The surface that the binder covered on competence protein ComFB, from Eubacteriales, was mostly helical. It offered a patch of methionine and aliphatic side chains, interspersed with charged residues and bordered by an acidic loop. The binder was a nanobody (VHH) of 121 residues.

Target sequence: MSIKVKNVVEDIVMEVFNEVHPDLDCCTCEQCCSDIVAYALNQMRPKYVSTEKGALFSKTTAAFDSSYKMEVIKVIAEGARVVKENPRH

Starting binder sequence: QVQLQESGGGLVQPGGSLRLSCAASGRTVSDDLTSWFRQAPGKEREFVAVARFNIRLRFYADSVQGRFTVSRDDAKNTVYLQMNSLKPEDTAVYYCAIDERPRPGPEFDYWGQGTQVTVSA

Here is the predicted structure of the unmutated complex.
């Protein structure tokens, strides 16, 4: 028996992060970027799906929901601030 | 107390430009998440732009990308929304908002009173 589930919020947060990441004024090494994304994901409600159709539907719905994109931006911005003020380096 | 005051709205022809200002007191705008929203008659309030200047984070709604730009003047503790290539569908009351400690959800800590932008031939 093989159970397959995916949290589509991971893909959504990664897409938004990649849009803002090139200009961020904080440490952008691989670990710091991972810390920012992990912070953001821990603030977001997960959306688990078990089919490719469910994944596409959820991501498409999120892409057209400006309130949801704003929510993602808010938690990315807070994660970036935390990393900037508490660098591992 | 944190207070936000928008200004710079008005009537403009399609293709024209306006610059909105959001003057703040009580907090430094570059330290906070600052955002612009708009609300047209009979529609829900709509996200326009968001920034946190100290980390150079900026993000725009698809409908305004490439036409609108956020900026700041730290000496005046003021955030600007430069609106270029204005269209009739940009007609709305524009609000600035700041969030001291961003959390998931639609709420911002402080809101301005709004400034009217009207784009008509």
């Amino acid at each position: 028996m093989s159970i397959k589930v995916k949290n589509v919020v991971e893909d959504i947060v990664m897409e938004v992060f990649n849009e803002v990441h090139p200009d961020l004024d904080c440490c952008t090494c691989e670990q710091c970027c991972s810390d920012i994304v992990a912070y953001a994901l821990n603030q977001m409600r997960p959306k688990y799906v078990s089919t490719e159709k469910g994944a596409l539907f959820s991501k498409t719905t999120a892409a057209f929901d400006s309130s949801y994109k704003m929510e993602v931006i808010k938690v990315i911005a807070e994660g970036a601030r935390v990393v900037k003020e508490n660098p591992r380096h | 107390q944190v207070q936000l005051q928008e200004s710079g709205g008005g009537l403009v022809q399609p293709g024209g430009s306006l610059r909105l200002s959001c003057a703040a007191s009580g907090r430094t705008v570059s330290d906070d998440l600052t955002s612009w929203f708009r609300q047209a008659p009979g529609k829900e309030r709509e996200f326009v732009a968001v920034a946190r200047f100290n980390i150079r984070l900026r993000f725009y709604a698809d409908s305004v990308q490439g036409r609108f730009t956020v900026s700041r003047d730290d000496a005046k503790n003021t955030v600007y929304l430069q609106m270029n290539s204005l269209k009739p569908e940009d007609t709305a009351v524009y609000y600035c908002a700041i969030d001291e400690r961003p959390r998931p959800g639609p709420e911002f800590d402080y809101w301005g009173q709004g400034t009217q932008v009207t784009v008509s031939a």

Every structure, and every verdict on whether binding rose, fell or held, came from computation rather than measurement. Residues are numbered sequentially along each chain, not by an antibody scheme.

In the starting model, the binder's framework residues Phe37 and Phe47 rested on target Met70. CDR2 reached from the target's helical face to its loop at Leu24 and Asp25, while CDR3 gathered around target Lys74, which also met Leu33 of CDR1. Each substitution was made in the binder, on the best design so far.

## Trial 1: Arg52→Met

Introducing Arg52→Met into CDR2 raised the predicted affinity. Arginine had formed a salt bridge with target Glu78 and a hydrogen bond to the backbone of Ala77, but it lay against the target's similarly charged Arg81. Methionine packed against Ala77 and Arg81 without a charge, and binder Arg101 also ceased to crowd Arg81. Relief of repulsion probably outweighed the lost polar bonds. The substitution was carried forward.

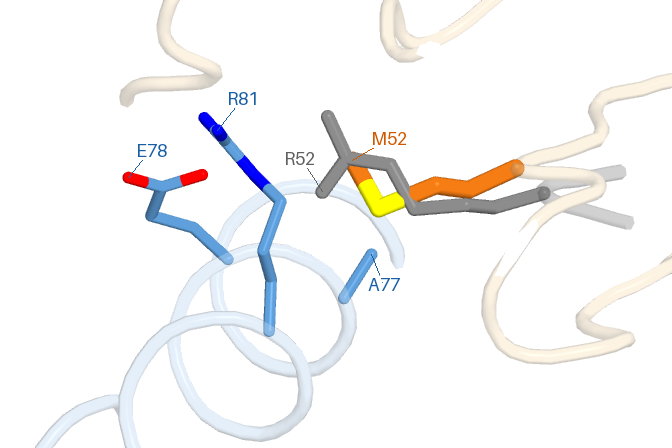
Arg52→Met beside target Ala77, Glu78 and Arg81, with the old side chain gray, the new one orange and target residues blue. The close-ups each come from a single predicted structure, whose polar contacts are dashed; some don't hold up in repeat predictions, and the text doesn't count them.

## Trial 2: Arg56→Gly

When the binder carried Arg56→Gly, its computed affinity held steady. This CDR2 arginine had leaned on target Asp25, whereas glycine only grazed Asp23 and Asp25. Nearby, binder Ile55 gained contact with target Ala80 and Arg81, while binder Leu57 lost target Ala77. The long side chain seemed dispensable, but with no gain Arg56 stayed.

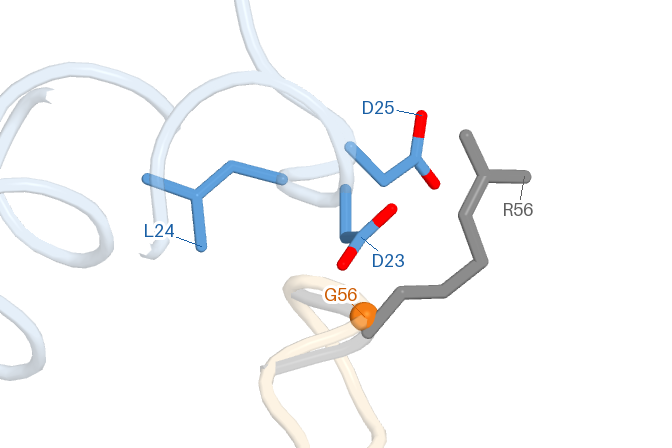
Arg56→Gly beside target Asp23, Leu24 and Asp25.

## Trial 3: Gly105→Trp

The Gly105→Trp mutant looked like a step backward in predicted binding. The backbone of this CDR3 glycine had hydrogen-bonded to target Glu71 and Lys74, and tryptophan preserved only the link to Lys74. Glycine adopts backbone angles that are costly for other residues, so the loop may have fitted less well without it. Gly105 was retained.

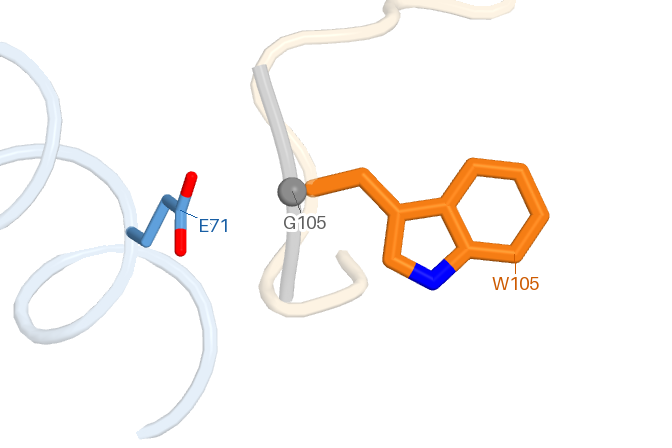
Gly105→Trp beside target Glu71.

## Trial 4: Pro102→Glu

Introducing Pro102→Glu into CDR3 sharply lowered the predicted affinity. Proline had nestled against target Lys74 and Glu78, but the variant could not be placed reliably, so its contacts were unknown. Proline's ring restrains the backbone as well as supplying nonpolar surface, and its loss may have unsettled the loop. The substitution was dropped.

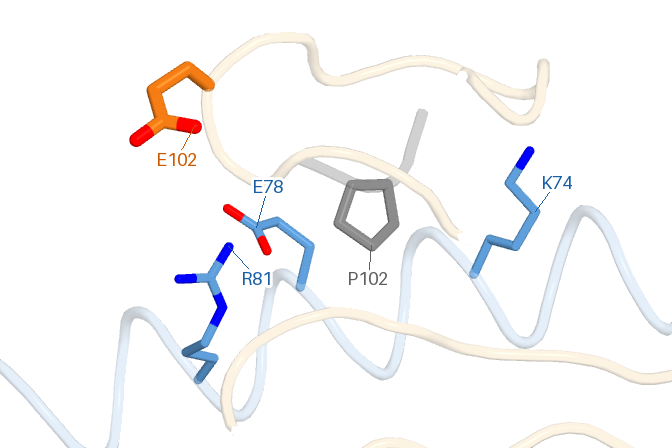
Pro102→Glu laid onto the earlier design's pose, with target Lys74, Glu78 and Arg81.

## Trial 5: Leu57→Ile

With Leu57→Ile in CDR2, the modelled affinity rose. Leucine had touched target Leu24, Ile73 and Ala77; isoleucine kept Leu24 and Ala77 and exchanged Ile73 for Val20. Binder Ile55 shifted from target Ala77 to Ala80 and Arg81, and binder Val50 reached target Met70. Branching nearer the backbone apparently suited this hydrophobic patch. Ile57 joined Met52 in the best design so far.

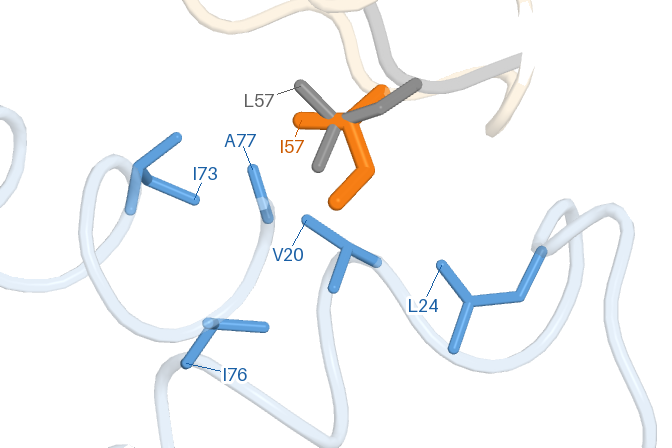
Leu57→Ile among target Val20, Leu24, Ile73, Ile76 and Ala77.

## Trial 6: Met52→Arg

The Met52→Arg reversion came out as a setback for computed affinity. Arginine kept methionine's packing against target Ala77 and Arg81 and recovered its bonds to Glu78 and the Ala77 backbone. It also returned a positive charge to the vicinity of Arg81, which lost its backbone hydrogen bond with binder Asp31. The salt bridge again seemed a poor trade for that repulsion, and Met52 stayed.

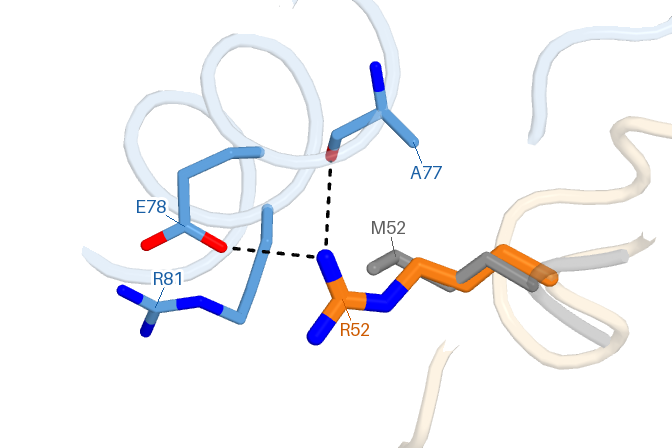
Met52→Arg beside target Ala77, Glu78 and Arg81.

## Trial 7: Phe59→Ser

Introducing Phe59→Ser into CDR2 preserved the predicted affinity. The ring had covered target Lys69, Met70 and Ile73, while serine reached only Ile73, and binder Val50 moved from Met70 to Ile73. Despite its breadth of contact, the aromatic ring appeared to add little net benefit. The substitution was not adopted.

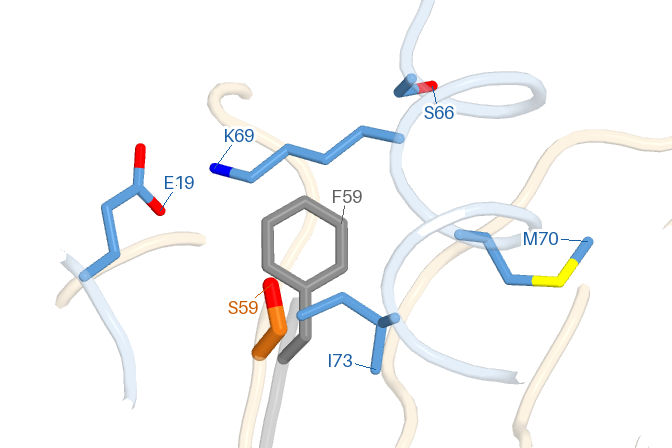
Phe59→Ser near target Lys69, Met70 and Ile73.

## Trial 8: Pro104→Asn

When the binder carried Pro104→Asn, its expected affinity stayed level. This CDR3 proline had rested on target Gln43 and Val75, and asparagine lay against Gln43 and Met44 instead. Binder Gly105 lost its hydrogen bond to target Glu71 at no evident cost, suggesting that this bond alone did not explain the result of Gly105→Trp. Pro104 remained.

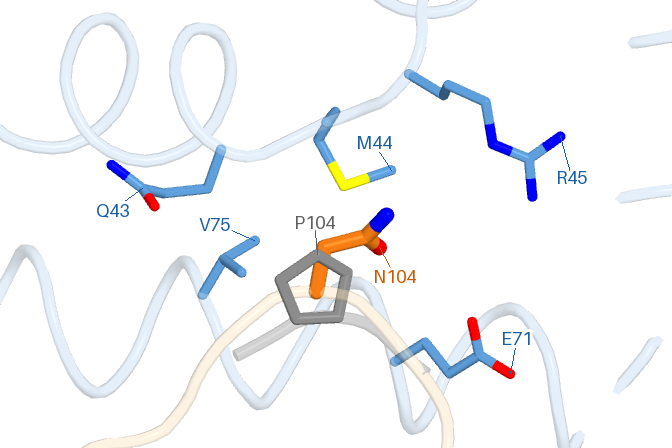
Pro104→Asn near target Gln43, Met44, Glu71 and Val75.

## Trial 9: Asp32→Trp

The Asp32→Trp mutant looked like a wash in predicted binding. This CDR1 aspartate had merely brushed target Arg81, and tryptophan found no lasting partner. Elsewhere, losses such as the hydrogen bond between binder Asp31 and target Arg81 came with gains such as binder Val50 meeting target Ile73. Position 32 seemed too peripheral for bulk to help, and Asp32 was kept.

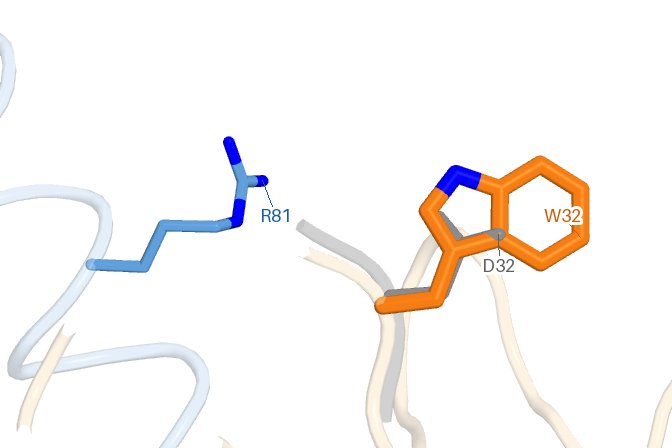
Asp32→Trp near target Arg81.

## Trial 10: Pro102→Arg

Introducing Pro102→Arg greatly reduced the computed affinity. Where proline had fitted against target Lys74 and Glu78, arginine yielded no dependable model of the complex. Since a positive side chain fared as poorly as a negative one, loss of the ring was a likelier cause than the sign of the charge. Pro102 stayed.

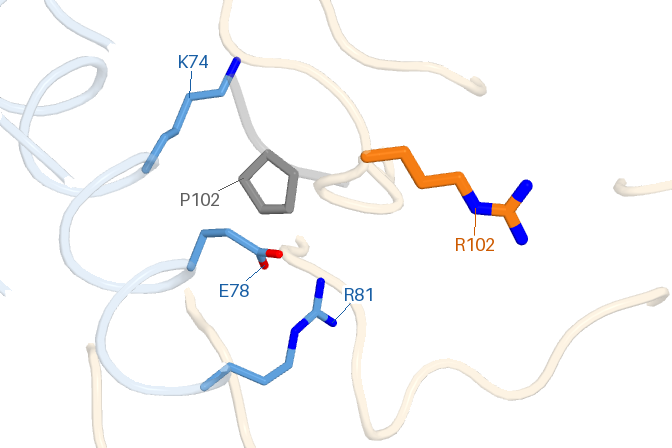
Pro102→Arg laid onto the earlier design's pose, with target Lys74, Glu78 and Arg81.

## Trial 11: Ile55→Gly

With Ile55→Gly in CDR2, the predicted affinity fell steeply. Isoleucine had made a backbone-to-backbone hydrogen bond with target Asp25 while its side chain lay on Ala80, Arg81 and Lys84. The variant's position on the target was uncertain. Glycine presumably removed that packing and loosened the backbone facing Asp25. It was discarded.

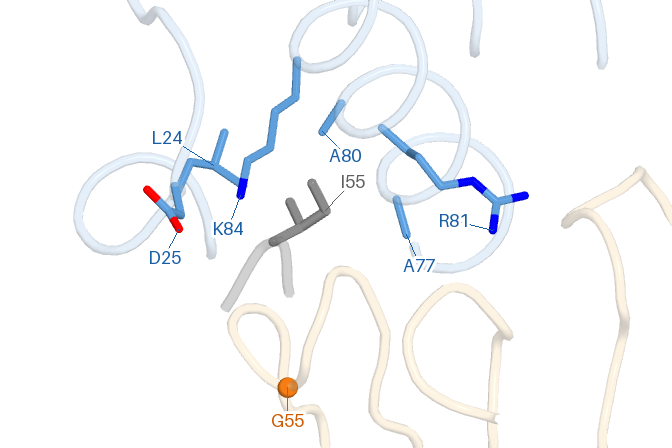
Ile55→Gly laid onto the earlier design's pose, with target Asp25, Ala80, Arg81 and Lys84.

## Trial 12: Pro102→Gly

The Pro102→Gly mutant was a long step backward in modelled binding. No trustworthy arrangement emerged to replace proline's contacts with target Lys74 and Glu78. Glycine brought neither charge nor bulk, which strengthened the inference that proline's rigidity or close fit was itself needed. The substitution was set aside.

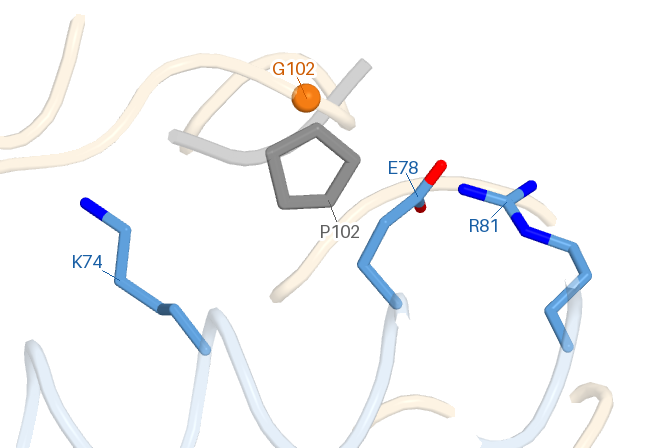
Pro102→Gly with target Lys74, Glu78 and Arg81.

## Trial 13: Pro102→Phe

Introducing Pro102→Phe severely weakened predicted binding. Phenylalanine offered nonpolar surface in place of that which proline had laid on target Lys74 and Glu78, yet the complex could not be modelled with confidence. Hydrophobicity alone apparently could not replace a small ring closed onto the backbone. Pro102 was retained.

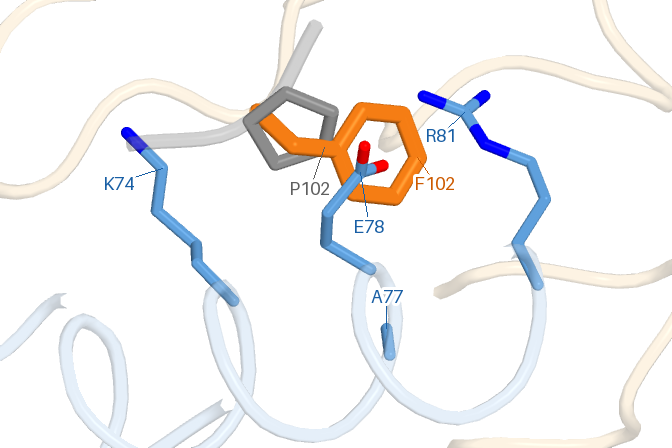
Pro102→Phe with target Lys74, Ala77, Glu78 and Arg81.

## Trial 14: Ile55→Gln

When the binder carried Ile55→Gln, its computed affinity dropped sharply. Glutamine kept the backbone bond to target Asp25 and contact with Arg81, but gave up Ala80 and Lys84. Binder Asn54 lost its hydrogen bond to target Lys84, and binder Arg56 its salt bridge to target Asp25, although binder Asp31 gained one with target Arg81. A flexible polar side chain probably seated this turn poorly. Ile55 stayed.

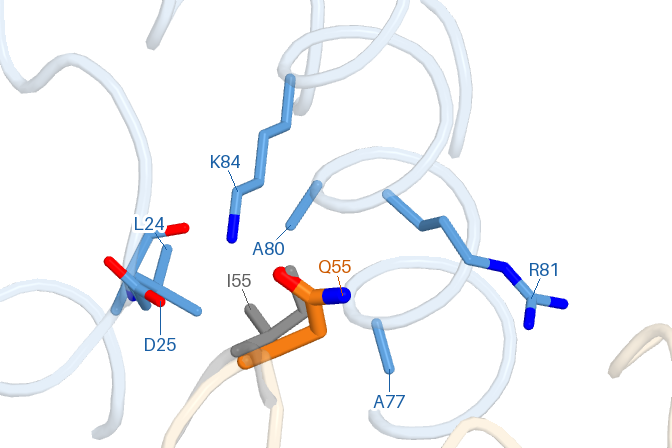
Ile55→Gln beside target Asp25, Ala80, Arg81 and Lys84.

## Trial 15: Glu107→Asp

The Glu107→Asp mutant looked neither better nor worse in predicted affinity. Both versions of this CDR3 residue made a backbone hydrogen bond with target Lys74, which plausibly explained why side-chain length mattered little. Binder Arg56 traded its salt bridge with target Asp25 for packing against Asp23. Glu107 remained.

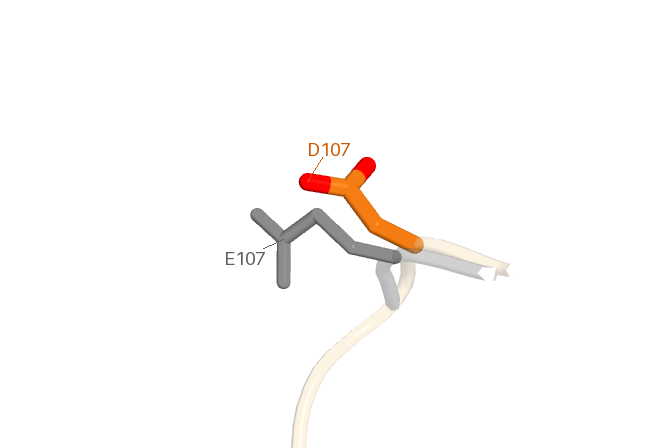
Glu107→Asp, with no target residue close enough to be drawn.

## Trial 16: Phe108→Tyr

Introducing Phe108→Tyr into CDR3 left the expected affinity about the same. Phenylalanine had touched target Met70 and Lys74, and tyrosine touched only Lys74. Binder Val50 gained target Ile73, while binder Ile55 exchanged target Arg81 for Ala77. The added hydroxyl found no hydrogen-bond partner on the target and seemed merely tolerated. Phe108 was kept.

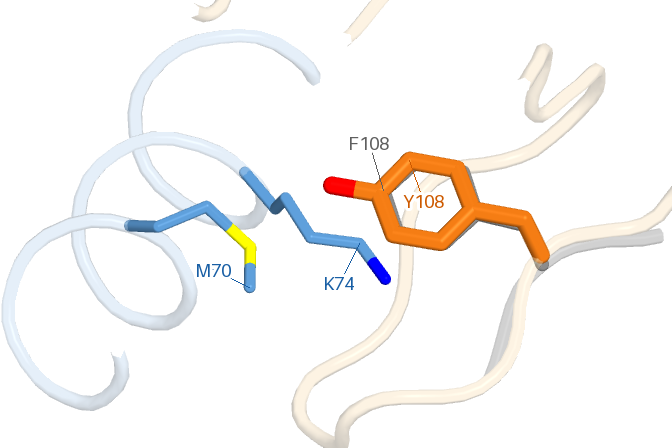
Phe108→Tyr beside target Met70 and Lys74.

## Trial 17: Phe59→Glu

With Phe59→Glu, the predicted affinity fell a long way. In place of the ring's contacts with target Lys69, Met70 and Ile73, glutamate lay against Val20 and Ile73, close to the target's acidic Glu19. Because serine had been tolerated, the likely fault was a negative charge placed on nonpolar residues beside another negative charge. The substitution was rejected.

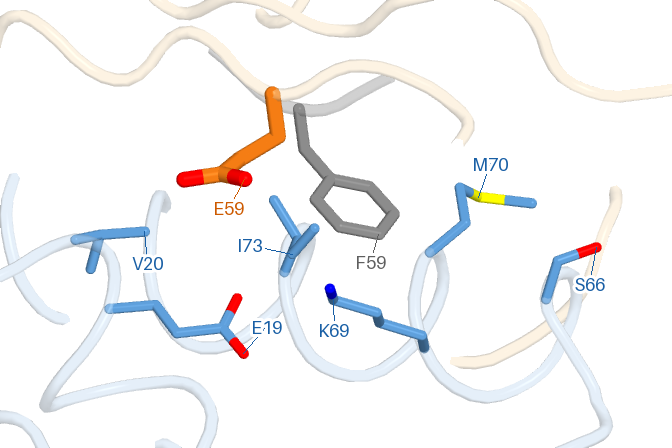
Phe59→Glu near target Glu19, Val20, Lys69, Met70 and Ile73.

## Trial 18: Ile55→Val

The Ile55→Val mutant looked like an improvement in computed affinity. Valine preserved the backbone bond to target Asp25 and the packing against Ala80 and Lys84, but no longer pressed on Arg81. Binder Val50 gained target Ile73. A smaller branched, nonpolar residue may have fitted more comfortably, though the contacts did not fully explain the gain. Val55 was carried forward.

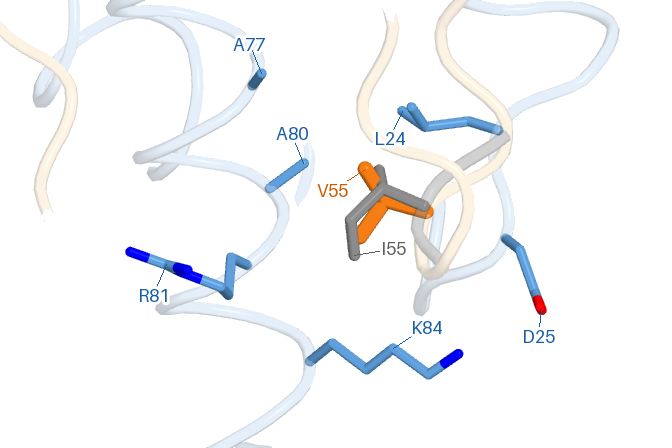
Ile55→Val beside target Asp25, Ala80, Arg81 and Lys84.

## Trial 19: Ile57→Phe

Introducing Ile57→Phe greatly lowered the predicted affinity. The ring kept isoleucine's contacts with target Val20, Leu24 and Ala77 but exchanged Ile76 for Ile73. Binder Val55 and Phe59 gained contacts, whereas binder Phe37, Phe47 and Val50 parted from target Met70, Ser66 and Ile73, respectively. The extra bulk may have levered the framework away from the helix. Ile57 stayed.

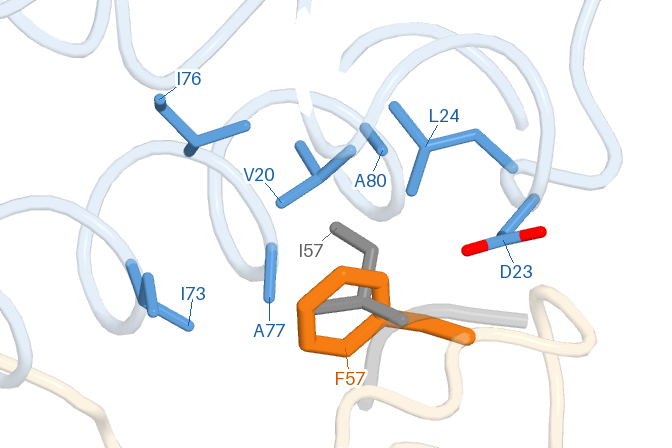
Ile57→Phe among target Val20, Leu24, Ile73, Ile76 and Ala77.

## The resulting design

The best design overall combined Arg52→Met, Ile55→Val and Leu57→Ile, all in CDR2. It was predicted to bind far better than the starting nanobody, and its interface was modelled with confidence.

Final binder sequence: QVQLQESGGGLVQPGGSLRLSCAASGRTVSDDLTSWFRQAPGKEREFVAVAMFNVRIRFYADSVQGRFTVSRDDAKNTVYLQMNSLKPEDTAVYYCAIDERPRPGPEFDYWGQGTQVTVSA

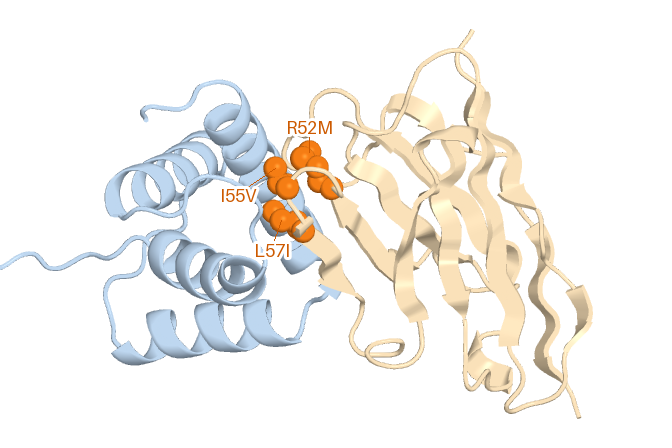
The whole final complex, with the target pale blue, the binder pale orange and side chains that differ from the start as orange spheres.

## What the target favored

The predictions favored uncharged, closely fitted side chains at the center of the binder's CDR2. Position 52 did better with methionine than with arginine beside target Arg81, even at the price of a salt bridge. Position 55 called for a branched aliphatic residue against target Ala80 and Lys84, with valine ahead of isoleucine and glycine and glutamine far behind. Position 57 preferred isoleucine on the patch formed by target Val20, Leu24, Ile76 and Ala77, where phenylalanine appeared too large.

In CDR3, the predictions favored keeping Pro102, for which acidic, basic, flexible and aromatic replacements all fared far worse, and preferred glycine to tryptophan at 105. These residues probably shaped the loop that held target Lys74 through backbone hydrogen bonds and a salt bridge from binder Asp99. That aspartate, like the framework phenylalanines on target Met70, was never varied.

Binder positions 32, 56, 104, 107 and 108 each tolerated the substitution tried, without predicted benefit, and position 59 accepted serine but not glutamate. Overall, the predictions favored snug nonpolar packing in CDR2 and an undisturbed proline at 102, and argued against excess bulk at 57 and 105, positive charge beside target Arg81 and negative charge beside target Glu19.